Designing a nanobody against a FeoA-like domain

The target is a ferrous iron transporter FeoA-like domain-containing protein from Chloroflexota, and the sequence may cover just one domain.

Target sequence: MTLLNAPQDTWLKVIALEGGRNLRARLTQYGLFEGDSVRVVRAAPLRGPLIIEVNGREIALGRRVADKIVVEAKDATGADRPTQ

Starting nanobody: DVQLVESGGGLVHPGGSLRLSCAASGRTSSIYAMGWFRQAPGKDREFVAAIRWRDGSTYYADSVQGRFTISRDNDKNSVYLQMNSLKPEDTAVYYCAALVRVSASSTEIFDLYWGRGTQVTVSS

Co-folded model of the target and the binder:
Amino acid sequence: MTLLNAPQDTWLKVIALEGGRNLRARLTQYGLFEGDSVRVVRAAPLRGPLIIEVNGREIALGRRVADKIVVEAKDATGADRPTQ
Amino acid sequence: DVQLVESGGGLVHPGGSLRLSCAASGRTSSIYAMGWFRQAPGKDREFVAAIRWRDGSTYYADSVQGRFTISRDNDKNSVYLQMNSLKPEDTAVYYCAALVRVSASSTEIFDLYWGRGTQVTVSS
């Protein structure tokens, strides 16, 4: 599933960034890496950018970019998310 | 690199009105949108209203549609939330939020900034 279609308030693991090298580089510049734990925060306006939590901070992604981020639901542990 | 300062919260009776203000400072030329969220004790933060900076388009949560009005002053980099017909269910901390483009050419990735919040209490 993609981040655009993922359930809200659920910890997910990023398994792929599908937008090519330029998008991957841009997303990693802003702190989103393959293997990261992310959560969609239900705070964005309808049909607007998605607010996500990653690495203890919040960023917002346009819907087209969010649809290129492949995720899977994490097990109940959630312990694999990168934190300090 | 953007700071948000809210004001205008307080205690009002049901049916009353309040006007919230939020002033942005810092790197304000890249603001994409500003808006308001709220969080009641024991609940998740929820969207209230937003205004897109480019064209002034407004968006409201269903629970406040028709009672709240968001507006802006581009010269002061400020947004306002006029809250009318207040109900006890509107009691919450209200947070100003801003979406700021990460670069001048970005249309898809935004930094998200929050104010410290202002308390609104609707009680008899």

The site on the target includes helical residues (R26, L27, Y30 and R63 to V65), strand residues (V41, R42, I51 and E58 to L61) and loop residues (D9, P45 to P49 and G62). Numbering runs sequentially along each chain and follows no antibody scheme.

Every structure and outcome here is a prediction, with no binding measurements behind it. Each variant is compared with the parent sequence, meaning the best design so far. All mutations are in the nanobody, and target residues are identified as such.

1. Problem: What do E108→Q and I109→R do in CDR3? Solution: The calculation disfavors the pair. In the parent, E108 makes a backbone hydrogen bond with target G62, and I109 nestles among target R26, L27, Y30 and L61. The variant has no reliable pose. A charge probably suits the largely nonpolar surroundings of I109 poorly, though either mutation could be responsible.

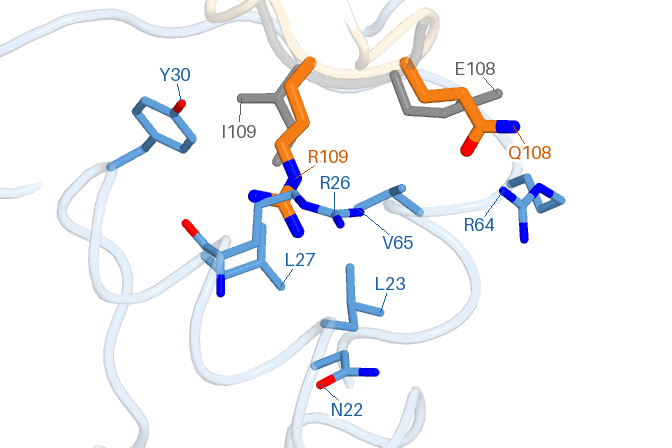
E108→Q and I109→R are laid onto the parent pose near target R26, L27, Y30, R64 and V65, with old side chains gray, new ones orange and target residues blue. Dashes in these pictures mark polar contacts in a single prediction; the text goes by what most predictions agree on, which may be fewer bonds.

2. Problem: How does L99→W in CDR3 fare? Solution: It is computed to be unfavorable. L99 rests against target P49 and A60, while the tryptophan variant cannot be placed with confidence. Both side chains are hydrophobic, so the larger ring may simply lack room.

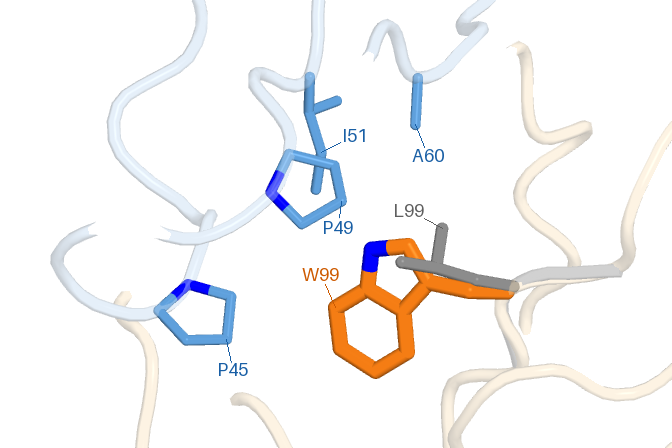
L99→W is laid onto the parent pose beside target P45, P49, I51 and A60.

3. Problem: What follows from T107→P and F110→Y in CDR3? Solution: This variant is favored by the calculation and becomes the parent sequence. Y110 keeps the phenylalanine's packing against target P49 and A60 and its backbone hydrogen bond with A60. Neither residue at 107 holds a steady contact. Proline may stiffen the loop, but the contacts do not explain the gain.

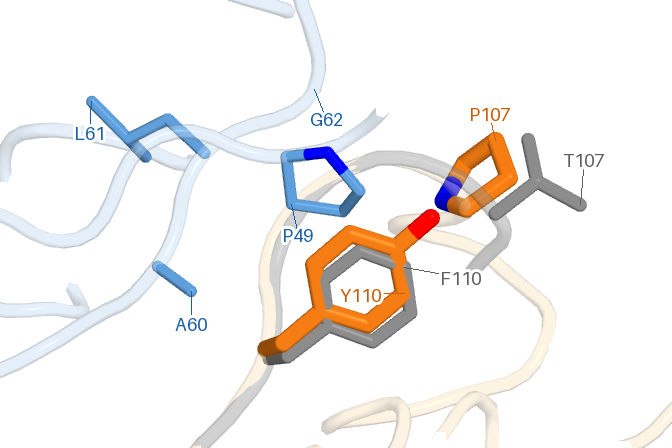
F110→Y and T107→P are shown with target P49, A60, L61 and G62.

4. Problem: What happens with R101→K and I109→R in CDR3? Solution: The calculation strongly disfavors them. No dependable pose emerges. R101 has no lasting target contact, and lysine preserves its charge. Suspicion therefore falls on arginine at 109, which replaces a hydrophobic contact and brings positive charge near target R26.

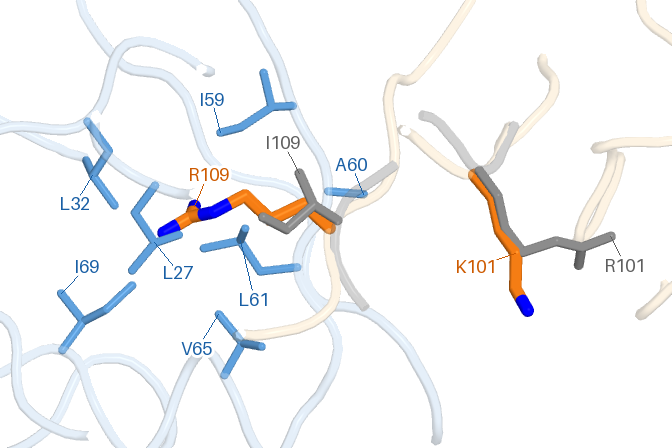
I109→R and R101→K are laid onto the parent pose near target L27, I59, A60, L61 and V65.

5. Problem: What is the effect of Y59→H in CDR2 with E108→L in CDR3? Solution: The combination is computed to be strongly unfavorable. In the parent, Y59 lies against target L46 and R47, and E108 hydrogen-bonds to the backbone of target G62, R64 and V65. Leucine has no polar side chain to offer the start of that helix, but the variant's pose is too uncertain to separate the two effects.

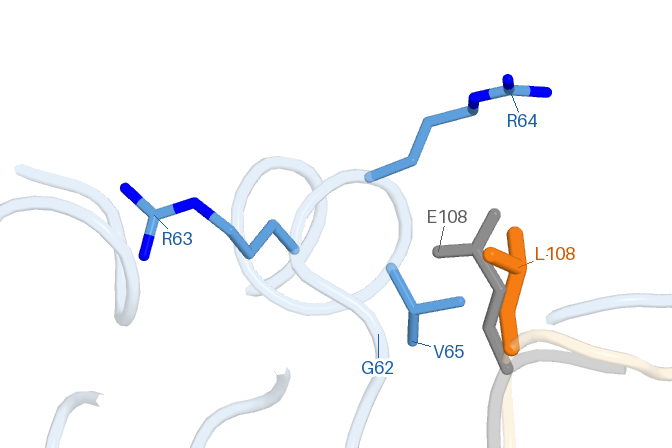
E108→L is shown with target G62, R63, R64 and V65.

6. Problem: How do S106→D and L112→V in CDR3 compare with the parent? Solution: They are computed to be roughly neutral, and the parent stays. D106 turns a hydrogen bond with target R26 into a salt bridge and adds a hydrogen bond to target Y30. V112 keeps target I51 and E58 and also reaches I59 and A60, while nanobody A50 loses target L46. Extra contacts do not guarantee a better design.

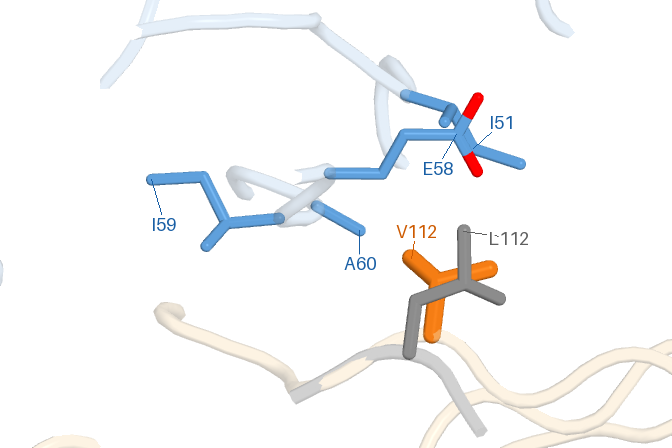
L112→V is shown with target I51, E58, I59 and A60.

7. Problem: What comes of S105→G and L112→M in CDR3? Solution: The pair is disfavored by the calculation. G105 still hydrogen-bonds to target R26, now through its backbone, but M112 touches only target I51 and gives up E58. Nanobody A50 and Y59 also lose target L46 and R47, respectively. Thinner packing and a more flexible loop may both contribute.

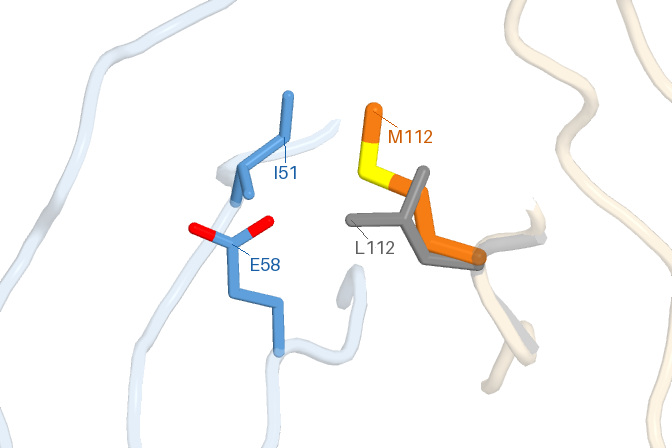
L112→M is shown with target I51 and E58.

8. Problem: What about Y59→L in CDR2 with I109→D in CDR3? Solution: The calculation strongly disfavors this variant. It has no credible pose. Leucine removes the ring that meets target L46 and R47, and aspartate puts a charge beside target L27, Y30 and L61. Both charge signs have now fared poorly at 109, suggesting a need for nonpolar packing, although each comes with a second mutation.

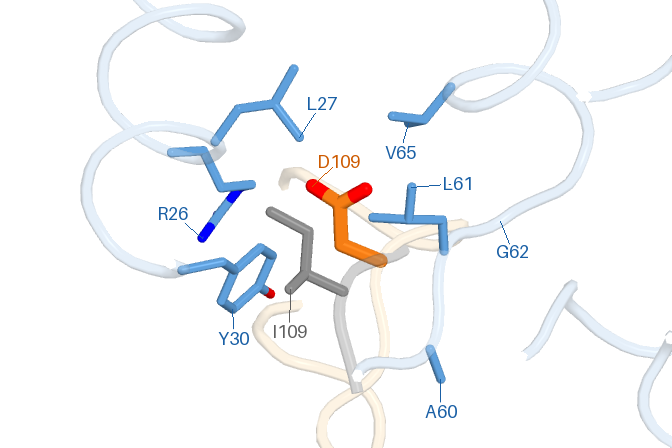
I109→D is shown with target R26, L27, Y30, L61 and V65.

9. Problem: Where do A33→R in CDR1 and Y110→F in CDR3 lead? Solution: Together they are computed to be unfavorable. A33 only grazes target L46, and R33 finds no stable partner. F110 keeps the tyrosine's contacts, while nanobody R45 loses its salt bridge with target E58. Repulsion between R33 and target R42 is plausible, but the missing hydroxyl at 110 could also matter.

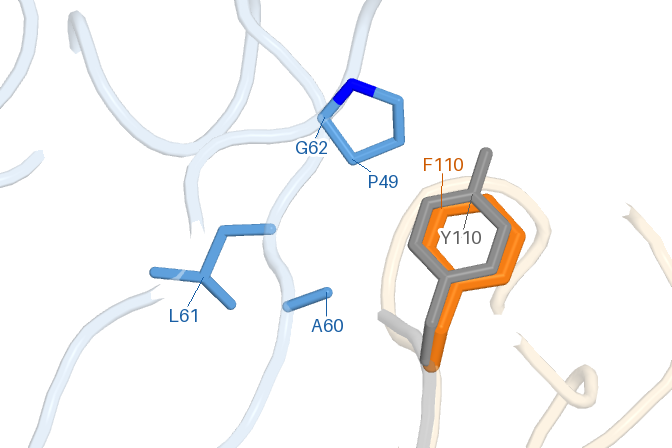
Y110→F is shown with target P49, A60, L61 and G62.

10. Problem: What do A33→E in CDR1 and Y59→P in CDR2 do? Solution: The calculation favors them, and both are carried forward. E33 forms a salt bridge with target R42, and P59 meets target P45 and L46 where tyrosine met L46 and R47. Nanobody F47 gains target R42, and nanobody R52 gains hydrogen bonds to the backbone of target P45 and L46. Meanwhile, nanobody A50 loses target L46 and E108 loses target V65. Charge pairing and a closer fit to the loop may outweigh those losses, though neither mutation is tested alone.

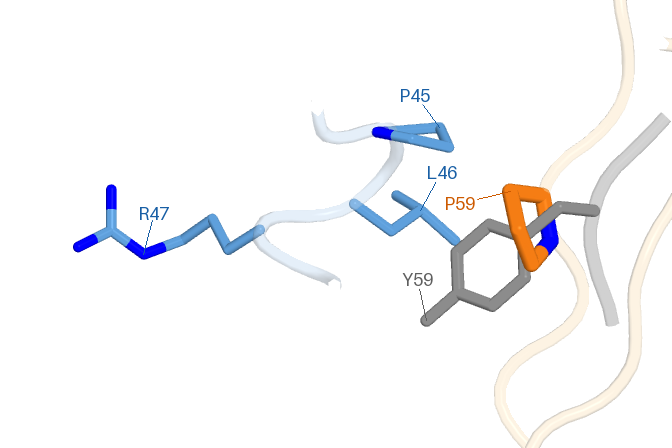
Y59→P is shown with target P45, L46 and R47.

11. Problem: How does L112→V in CDR3 fare by itself? Solution: It is computed to be favorable and joins the parent sequence. Leucine touches target I51 and E58, whereas valine lies along target E58, I59 and A60. A short, beta-branched side chain probably fits this strand better. The neutral result in variant 6 involves both an added S106→D and a different parent.

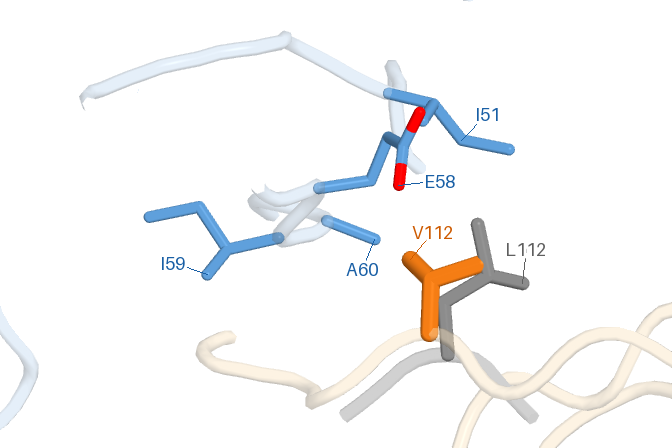
L112→V is shown with target I51, E58, I59 and A60.

12. Problem: What results from P59→A in CDR2 and Y110→G in CDR3? Solution: This pair is strongly disfavored by the calculation. A59 still reaches target P45 and also touches L46. G110 retains the backbone hydrogen bond with target A60 but loses the packing against P49 and A60. The missing ring is the likelier cause, suggesting that the backbone bond is not enough.

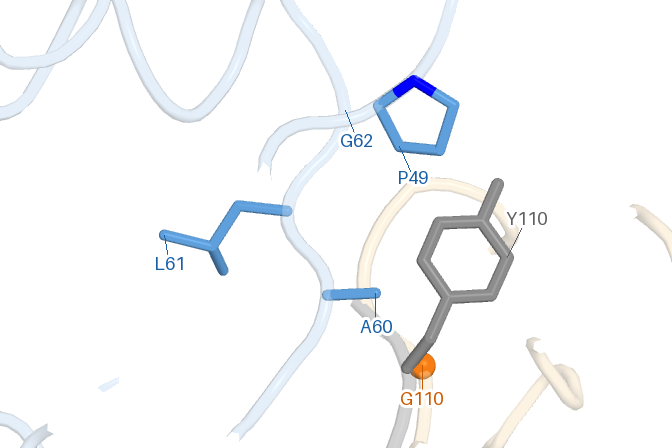
Y110→G is shown with target P49, A60, L61 and G62.

13. Problem: What is the effect of E108→D and Y110→R in CDR3? Solution: The variant is computed to be strongly unfavorable. Its placement on the target is uncertain. In the parent, E108 forms a salt bridge with target R64 and a hydrogen bond to its backbone, which the shorter aspartate may struggle to match. Arginine also replaces the ring over target P49 and A60 with a flexible, charged chain.

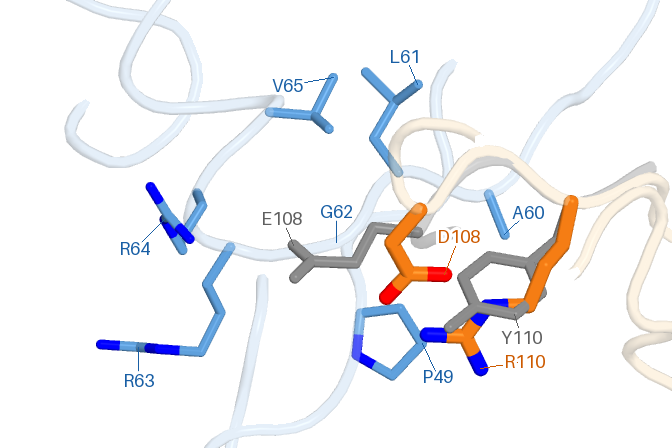
E108→D and Y110→R are shown with target P49, A60, G62, R64 and V65.

14. Problem: What happens with A104→P and D111→N in CDR3? Solution: The calculation favors the pair, making this the new parent sequence. Neither position contacts the target consistently, before or after. Proline may restrain the loop and asparagine removes a negative charge, but the contacts offer no explanation.

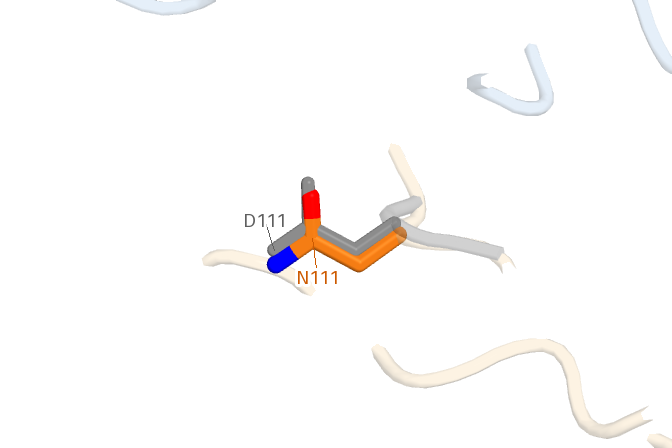
D111→N is shown, with no target residue close enough to draw.

15. Problem: How do Y32→L in CDR1 and L99→S in CDR3 fare? Solution: They are strongly disfavored by the calculation. Both parent residues press against target P49, with L99 also covering A60, and the variant yields no trustworthy pose. Shrinking both probably removes too much nonpolar surface. Together with variant 2, this suggests that 99 prefers a medium-sized hydrophobic side chain.

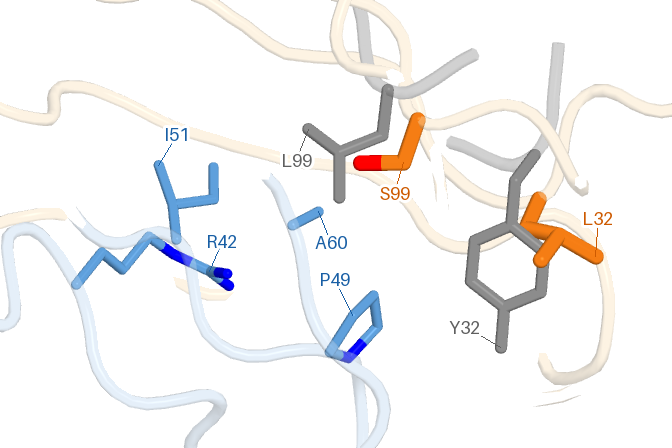
L99→S and Y32→L are shown with target R42, P49, I51 and A60.

16. Problem: What follows from V102→I and I109→L in CDR3? Solution: These mutations are computed to be unfavorable. I102 touches target Y30 just as valine does. L109 keeps Y30 but loses target R26, L27 and L61, although nanobody E108 gains a salt bridge with target R64. Shape therefore seems to matter at 109, as well as hydrophobicity.

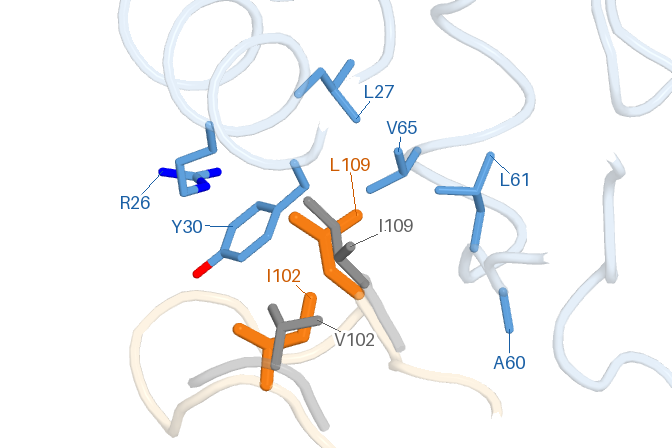
I109→L and V102→I are shown with target R26, L27, Y30 and L61.

17. Problem: What does T58→M do in CDR2? Solution: It is computed to make essentially no difference and is not kept. Both side chains only brush target L46, so this position probably contributes little to the interface.

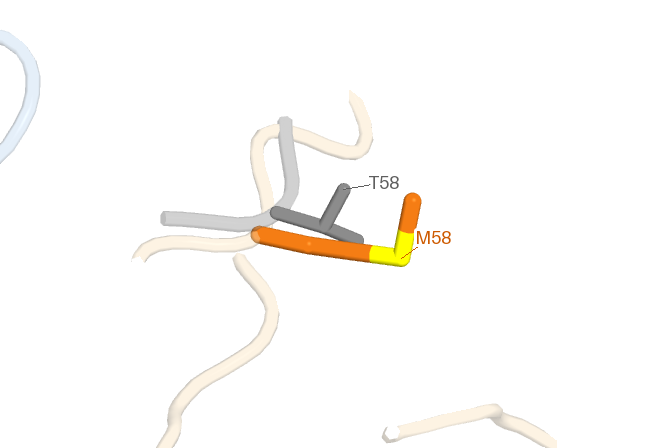
T58→M is shown, with no target residue close enough to draw.

18. Problem: What comes of P59→Y in CDR2 with E108→S in CDR3? Solution: The calculation disfavors this variant. Y59 keeps target L46 but loses P45. Nanobody F47 also loses target P45, and nanobody R52 loses its hydrogen bonds to that loop's backbone. S108 retains the backbone bond with target G62 and the contact with V65, but no longer reaches R64. Both regions lose contacts, so either could account for the result.

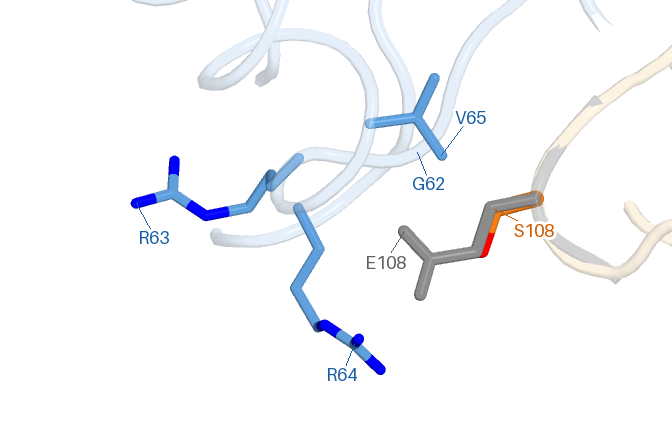
E108→S is shown with target G62, R63, R64 and V65.

The best design overall is variant 14, which carries A33→E, Y59→P, A104→P, T107→P, F110→Y, D111→N and L112→V. The calculation strongly favors it over the starting nanobody and models its interface with confidence.

Final sequence: DVQLVESGGGLVHPGGSLRLSCAASGRTSSIYEMGWFRQAPGKDREFVAAIRWRDGSTPYADSVQGRFTISRDNDKNSVYLQMNSLKPEDTAVYYCAALVRVSPSSPEIYNVYWGRGTQVTVSS

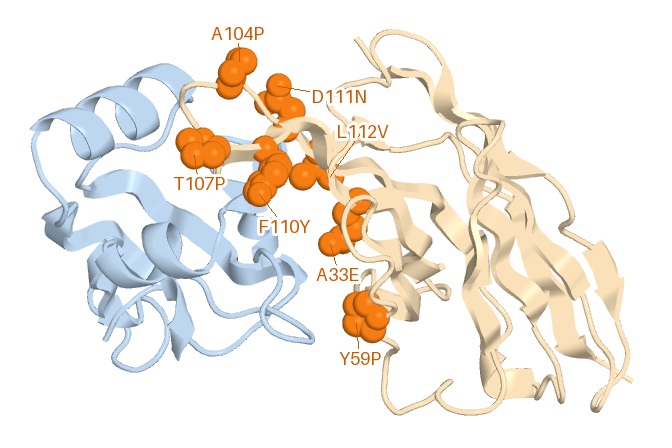
The final complex is shown with the target pale blue, the nanobody pale orange and the side chains that differ from the start as orange spheres.

For this target, the predictions favor a CDR3 that lies along the strand from E58 to L61, held by backbone hydrogen bonds from nanobody 108 and 110 to target G62 and A60. They favor isoleucine at 109 against target L27, Y30 and L61, valine at 112 on the strand, and glutamate at 108 near target R64. Target P49 appears best covered by nanobody Y32, a medium-sized L99 and an aromatic ring at 110.

Outside CDR3, the predictions favor glutamate at 33 facing target R42, together with proline at 59 against target P45 and L46, whose backbone bonds to nanobody R52. Prolines at 104 and 107 and asparagine at 111 belong to favored pairs, for reasons the contacts leave open.

The calculated results argue against a charge or leucine at 109, tryptophan or serine at 99, loss of the ring at 110, replacement of E108, arginine at 33 and methionine at 112. Of these, only L99→W is tested alone, so the other cautions are less certain.